Scientist: The target is a VOC family protein from Aeromonas: MAPTLDCLDHIHIHVANRAQSEAWYARVLGLQRLPECEPWLSAQGPLTLGNAAATVQLALFERPVEKCHSVVALRTTAAAFLAWRAHLSAVLGHGVEAVDHHLAWSLDFSDPDGNPFEITSYEHQQIAGALAAALYREEVTQPGAAPDVKP

The starting minibinder is: GERELTPEEKEALADELTDRLIEELGIEDPEDRRMARRIAEFAVDLFGGSSPPDDIPIVLEILYDNYEANKGDPEYREHLDEKFEESARR

Colleague: All structures and binding effects here are computed rather than measured.

Scientist: How would threonines in place of the binder's Asp55 and Ile56 change the interaction?

Colleague: They are predicted to weaken it. Asp55 rests against target Ala79, while Ile56 has no lasting contact. The variant cannot be placed reliably, so the cause is unclear. The starting design remains the reference, our best so far.

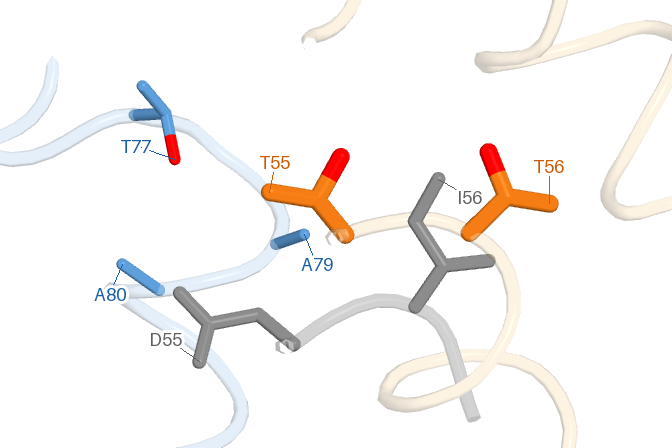
Threonines in place of Asp55 and Ile56 near target Thr77, Ala79 and Ala80, with old side chains gray, new ones orange and target residues blue. Dashes in these pictures mark polar contacts in a single prediction; a bond that most other predictions lack is treated as absent in the text.

Scientist: With methionine in place of Leu25, does the binder hold on more tightly?

Colleague: Seemingly not; its modelled grip stays similar. Neither side chain engages the target from this site in helix 1.

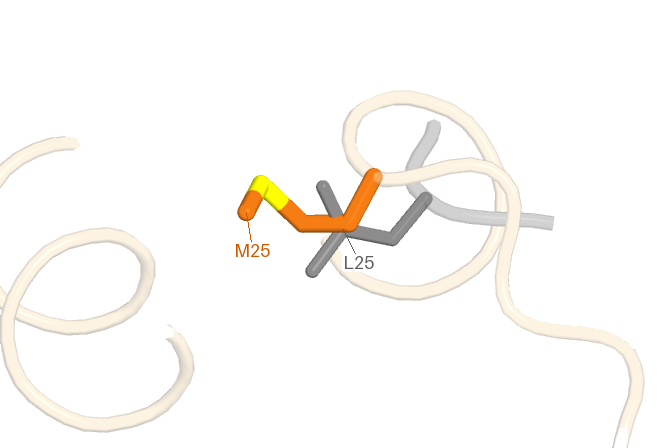
Methionine in place of binder Leu25.

Scientist: Is binding lower or higher with threonine in place of binder Ile62 and glutamate in place of Asp73?

Colleague: Lower, by prediction. Ile62 grazes target Leu82 and Ala86, while Asp73 hydrogen-bonds to target Tyr136 and forms a salt bridge with Arg137. Glutamate keeps the charge with a longer reach, but without a dependable structure, neither substitution can be blamed.

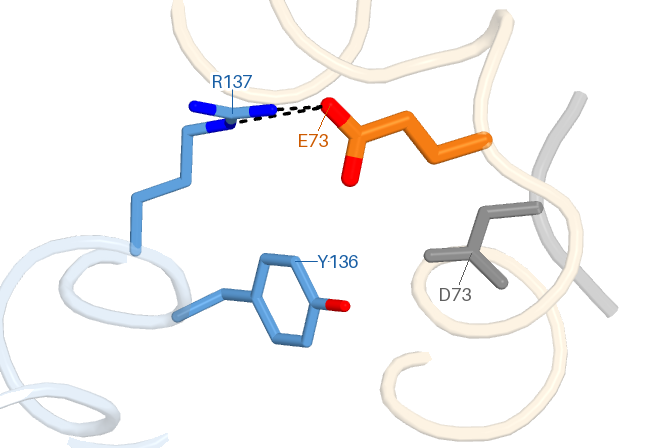
Glutamate in place of Asp73, near target Tyr136 and Arg137.

Scientist: Is threonine in place of binder Phe47, with lysine in place of His79, beneficial, detrimental or neutral?

Colleague: Detrimental to predicted binding. Phe47 nestles among target Ala78, Ala79, Leu82, Gln126 and Ala130. His79 hydrogen-bonds to the target's Ala132 backbone and leans on Tyr136. Losing either ring could cost packing, though the new arrangement is uncertain.

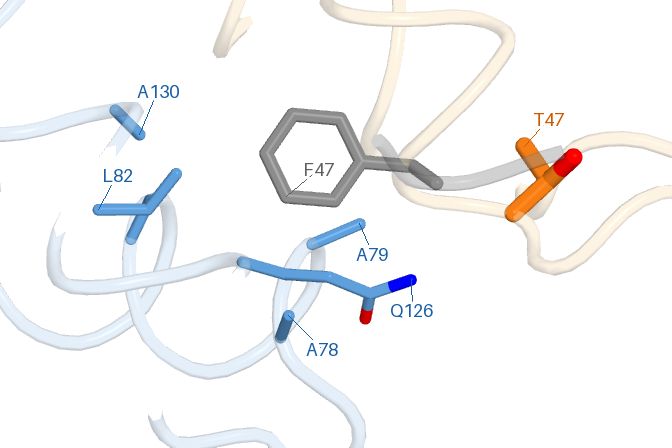
Threonine in place of Phe47, near target Ala78, Ala79, Leu82, Gln126 and Ala130.

Scientist: What would alanine in place of binder Asp19 do to the interaction?

Colleague: Little change is expected. This helix 1 position makes no persistent target contact before or after.

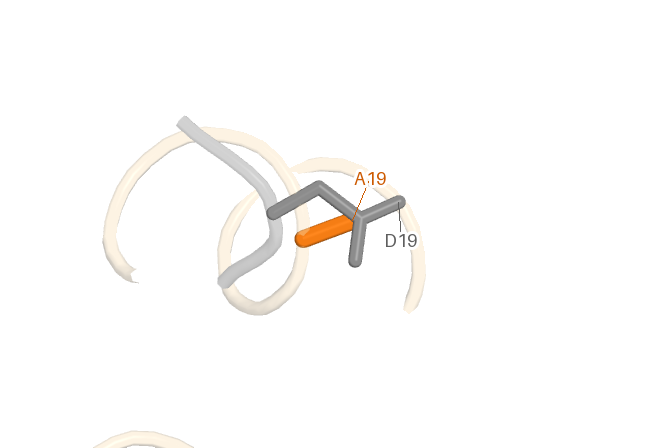
Alanine in place of binder Asp19.

Scientist: Does methionine in place of Ile62 tighten the binder's hold?

Colleague: Seemingly yes, in the prediction. Isoleucine only brushes target Leu82 and Ala86, whereas methionine settles against Ala134. Its longer, flexible nonpolar chain probably reaches better from helix 3. This becomes the reference.

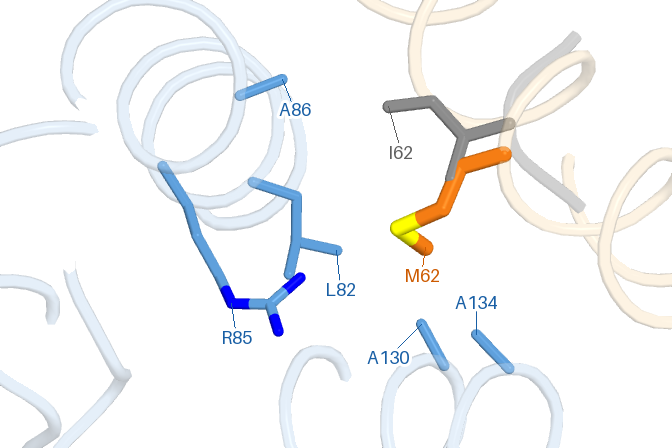
Methionine in place of Ile62, near target Leu82, Ala86 and Ala134.

Scientist: Is binding lower or higher with phenylalanine in place of binder Val59 and glutamine in place of Asn66?

Colleague: Far lower, as computed. Val59 fits against target Ala79 and Leu82, and Asn66 hydrogen-bonds to the target backbone at Ala133 and Ala134. Both replacements are larger and may crowd helix 3, but no trustworthy structure confirms that.

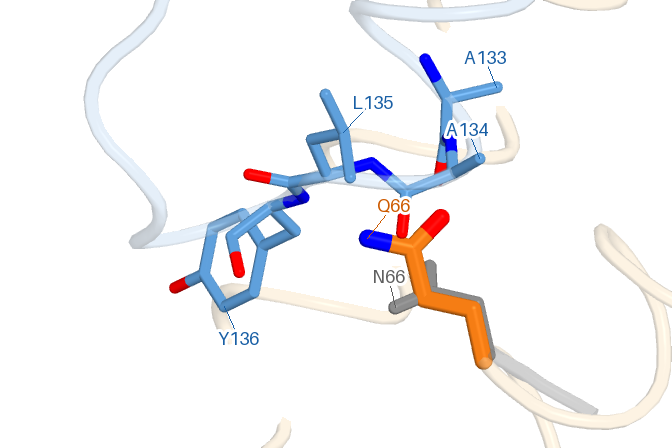
Glutamine in place of Asn66, overlaid on the earlier pose near target Ala133 and Ala134.

Scientist: Which label suits glutamate in place of binder Ser51, with proline in place of Asp73?

Colleague: Strongly detrimental to modelled binding. Ser51 hydrogen-bonds to the target's Ala79 backbone, and Asp73 pairs with target Arg137. Glutamate removes the hydroxyl, while proline removes a charge and constrains its loop. Either could matter; the variant's placement is unresolved.

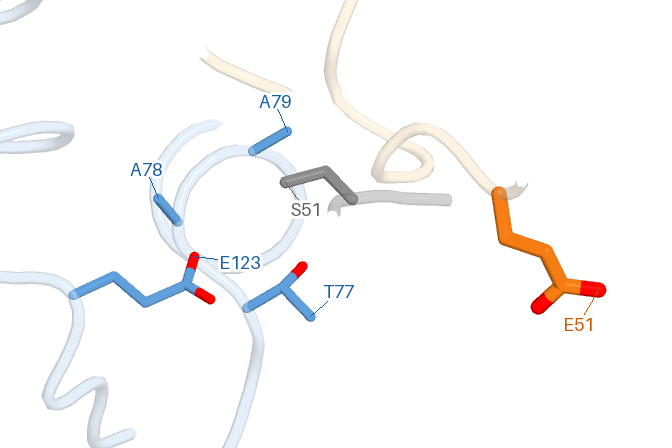
Glutamate in place of Ser51, overlaid on the earlier pose near target Thr77, Ala79 and Glu123.

Scientist: How would serine in place of binder Pro52 and alanine in place of Asn66 change the interaction?

Colleague: They are predicted to strengthen it greatly. Serine hydrogen-bonds to target Thr77, where proline merely rests. Alanine gives up asparagine's backbone bonds but stays against target Ala134, and binder Tyr76 gains a hydrogen bond to the target's Ala133 backbone, perhaps because there is more room. Binder Ser51 and Met62 lose their contacts. The trial cannot divide the credit, and both substitutions enter the reference.

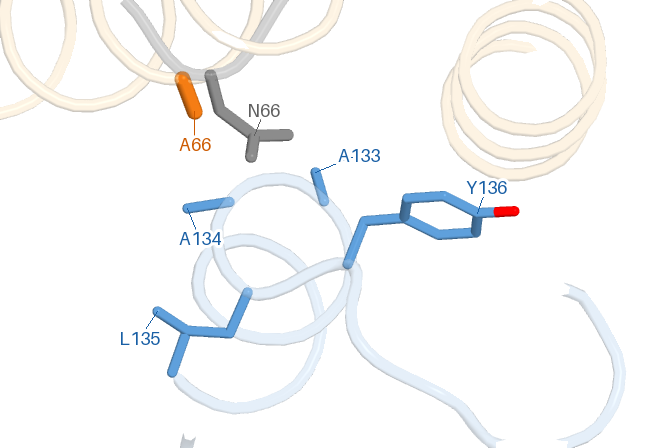
Alanine in place of Asn66, near target Ala133, Ala134 and Tyr136.

Scientist: With asparagine in place of Asp45 and leucine in place of Lys83, does the binder grip more tightly?

Colleague: Seemingly yes, as modelled. Position 45 has no steady contact either way. Leucine lies against target Ala132 and Ala133, as lysine does, and binder Met62 regains target Ala134. A nonpolar side chain plausibly suits those alanines better, although Asn45 may contribute. The reference takes both.

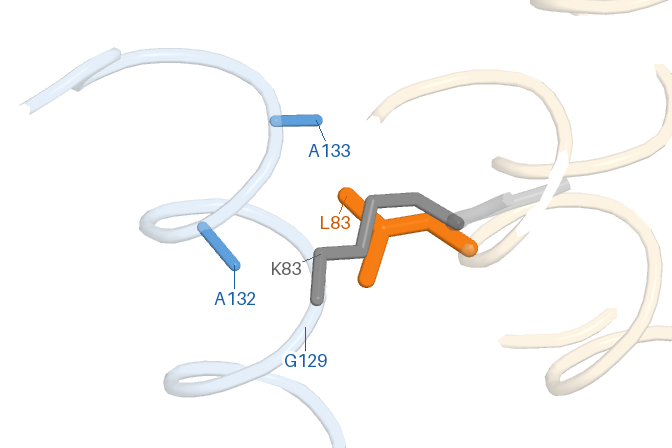
Leucine in place of Lys83, near target Gly129, Ala132 and Ala133.

Scientist: Does binding fall or rise with valine in place of binder Leu46 and threonine in place of Asp73?

Colleague: Predicted binding falls. Leucine spans target Gln126, Gly129 and Ala130. Valine keeps only Gln126, adding a backbone hydrogen bond, and binder Phe42 loses target Ala133. Position 73 just skims target Tyr136 either way, so reduced packing along helix 2 is a plausible, unproven cause.

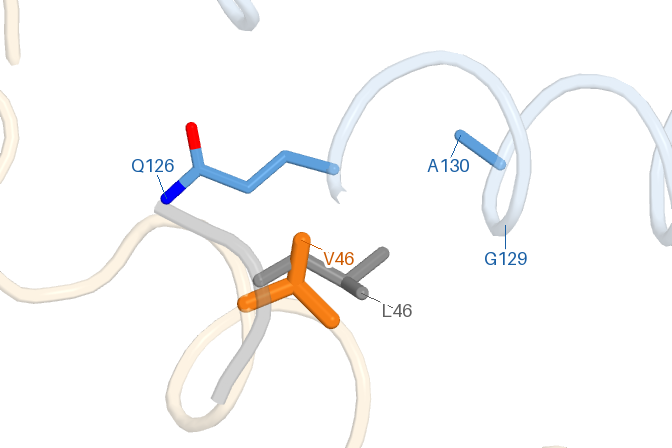
Valine in place of Leu46, near target Gln126, Gly129 and Ala130.

Scientist: How would you label methionine in place of binder Phe47, with asparagine in place of Ser50?

Colleague: Highly detrimental to computed binding. The ring's broad contact shrinks to a glancing touch on target Ala79, while position 50 stays marginal. Binder Phe42 loses target Ala133, Leu46 trades target Ala130 for Ala79, and the bond to target Thr77 passes from binder Ser52 to Ser51. This suggests the ring seats its neighbours, though its effect is not isolated.

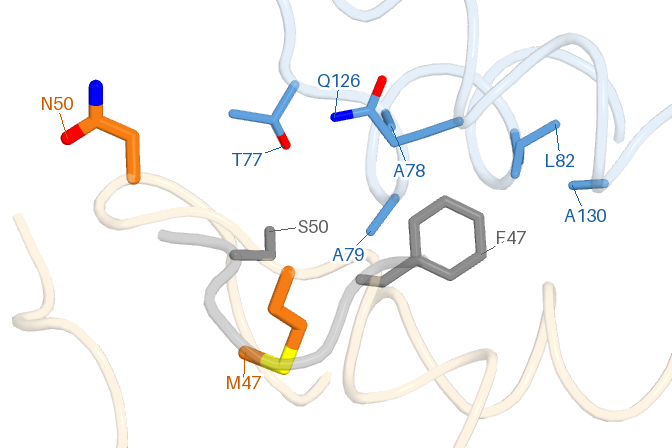
Methionine in place of Phe47 and asparagine in place of Ser50, near target Thr77, Ala79 and Leu82.

Scientist: How would leucine in place of binder Ser52 affect the interaction?

Colleague: It is expected to weaken it sharply. The hydrogen bond to target Thr77 disappears, and leucine finds no stable partner. Binder Leu46 and Phe47 also lose target Gln126 and Ala130, respectively, so this loop may help position helix 2.

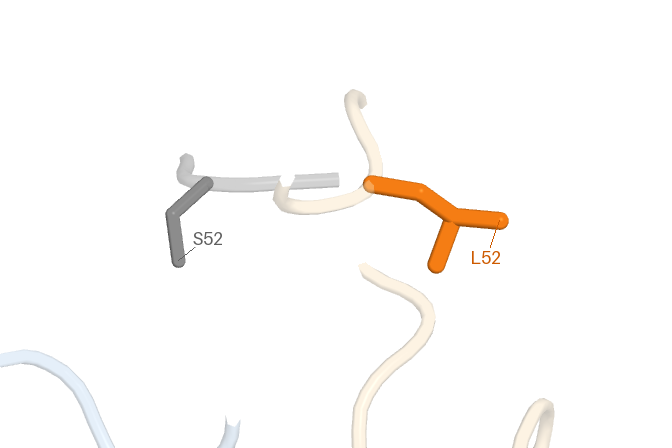
Leucine in place of Ser52, with the old binder overlaid on the new pose.

Scientist: Does the binder hold more tightly with isoleucine in place of Ser52?

Colleague: Seemingly not; its predicted grip loosens greatly. The same hydrogen bond and helix 2 contacts vanish, and a salt bridge from binder Asp73 to target Arg137 does not compensate. Both single substitutions suggest this site prefers a small polar residue.

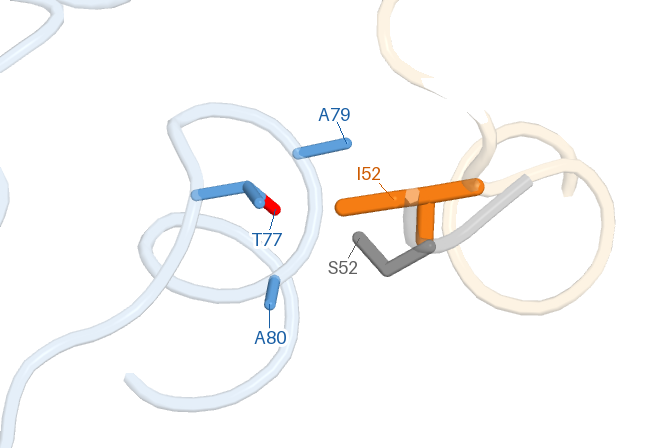
Isoleucine in place of Ser52, near target Thr77, Ala79 and Ala80.

Scientist: Is binding lower or higher with arginine in place of binder Lys10 and lysine in place of Ala66?

Colleague: Lower, by prediction. Position 10 engages nothing on the target. Lys66 keeps target Ala134 and adds packing and a backbone bond at Tyr136, plus a salt bridge to Glu138. However, binder Tyr76 loses its backbone bond, and binder Met62 and Leu63 switch partners. That disturbance may outweigh the gains.

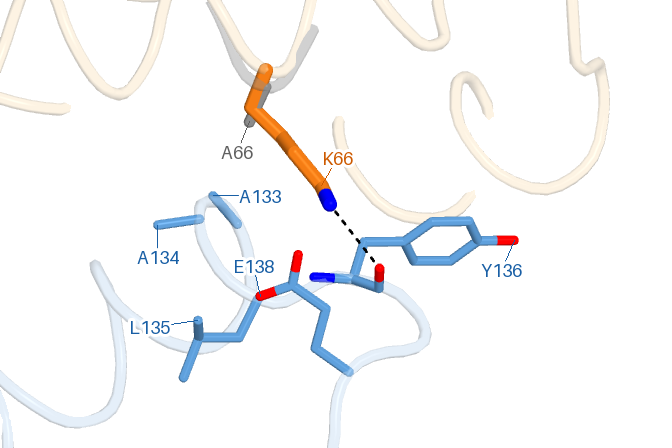
Lysine in place of Ala66, near target Ala134, Tyr136 and Glu138.

Scientist: Which design is best overall?

Colleague: The reference carrying Asn45, Ser52, Met62, Ala66 and Leu83, predicted to bind far better than the start: GERELTPEEKEALADELTDRLIEELGIEDPEDRRMARRIAEFAVNLFGGSSSPDDIPIVLEMLYDAYEANKGDPEYREHLDELFEESARR

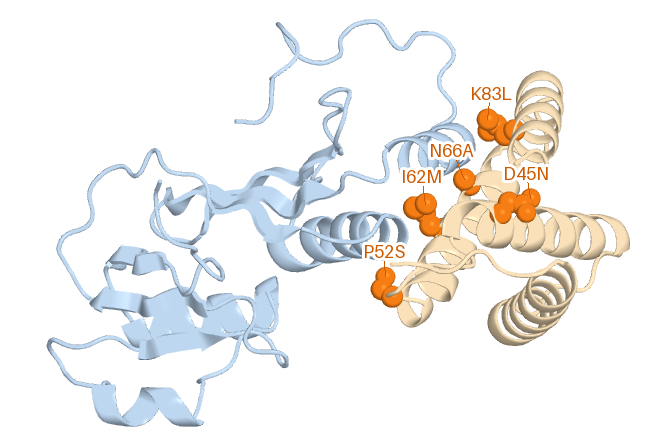
The final complex, with the target pale blue, the binder pale orange and substituted side chains as orange spheres.

Scientist: What does this target want from a binder?

Colleague: The predictions favor nonpolar coverage of its alanine-rich helices: an aromatic ring at binder position 47, leucine at 46, compact valine at 59 and flexible methionine at 62, supported by Phe42 and Leu83. They also favor Ser52 bonding to target Thr77, and binder Tyr76 and His79 bonding to the target backbone while resting on its Tyr136.

They disfavor bulky hydrophobic residues at binder position 52. Less certainly, since those substitutions come in pairs, they disfavor shortening Leu46, removing the Phe47 ring or enlarging positions 59 and 66. An added salt bridge appears to be no substitute for a close fit.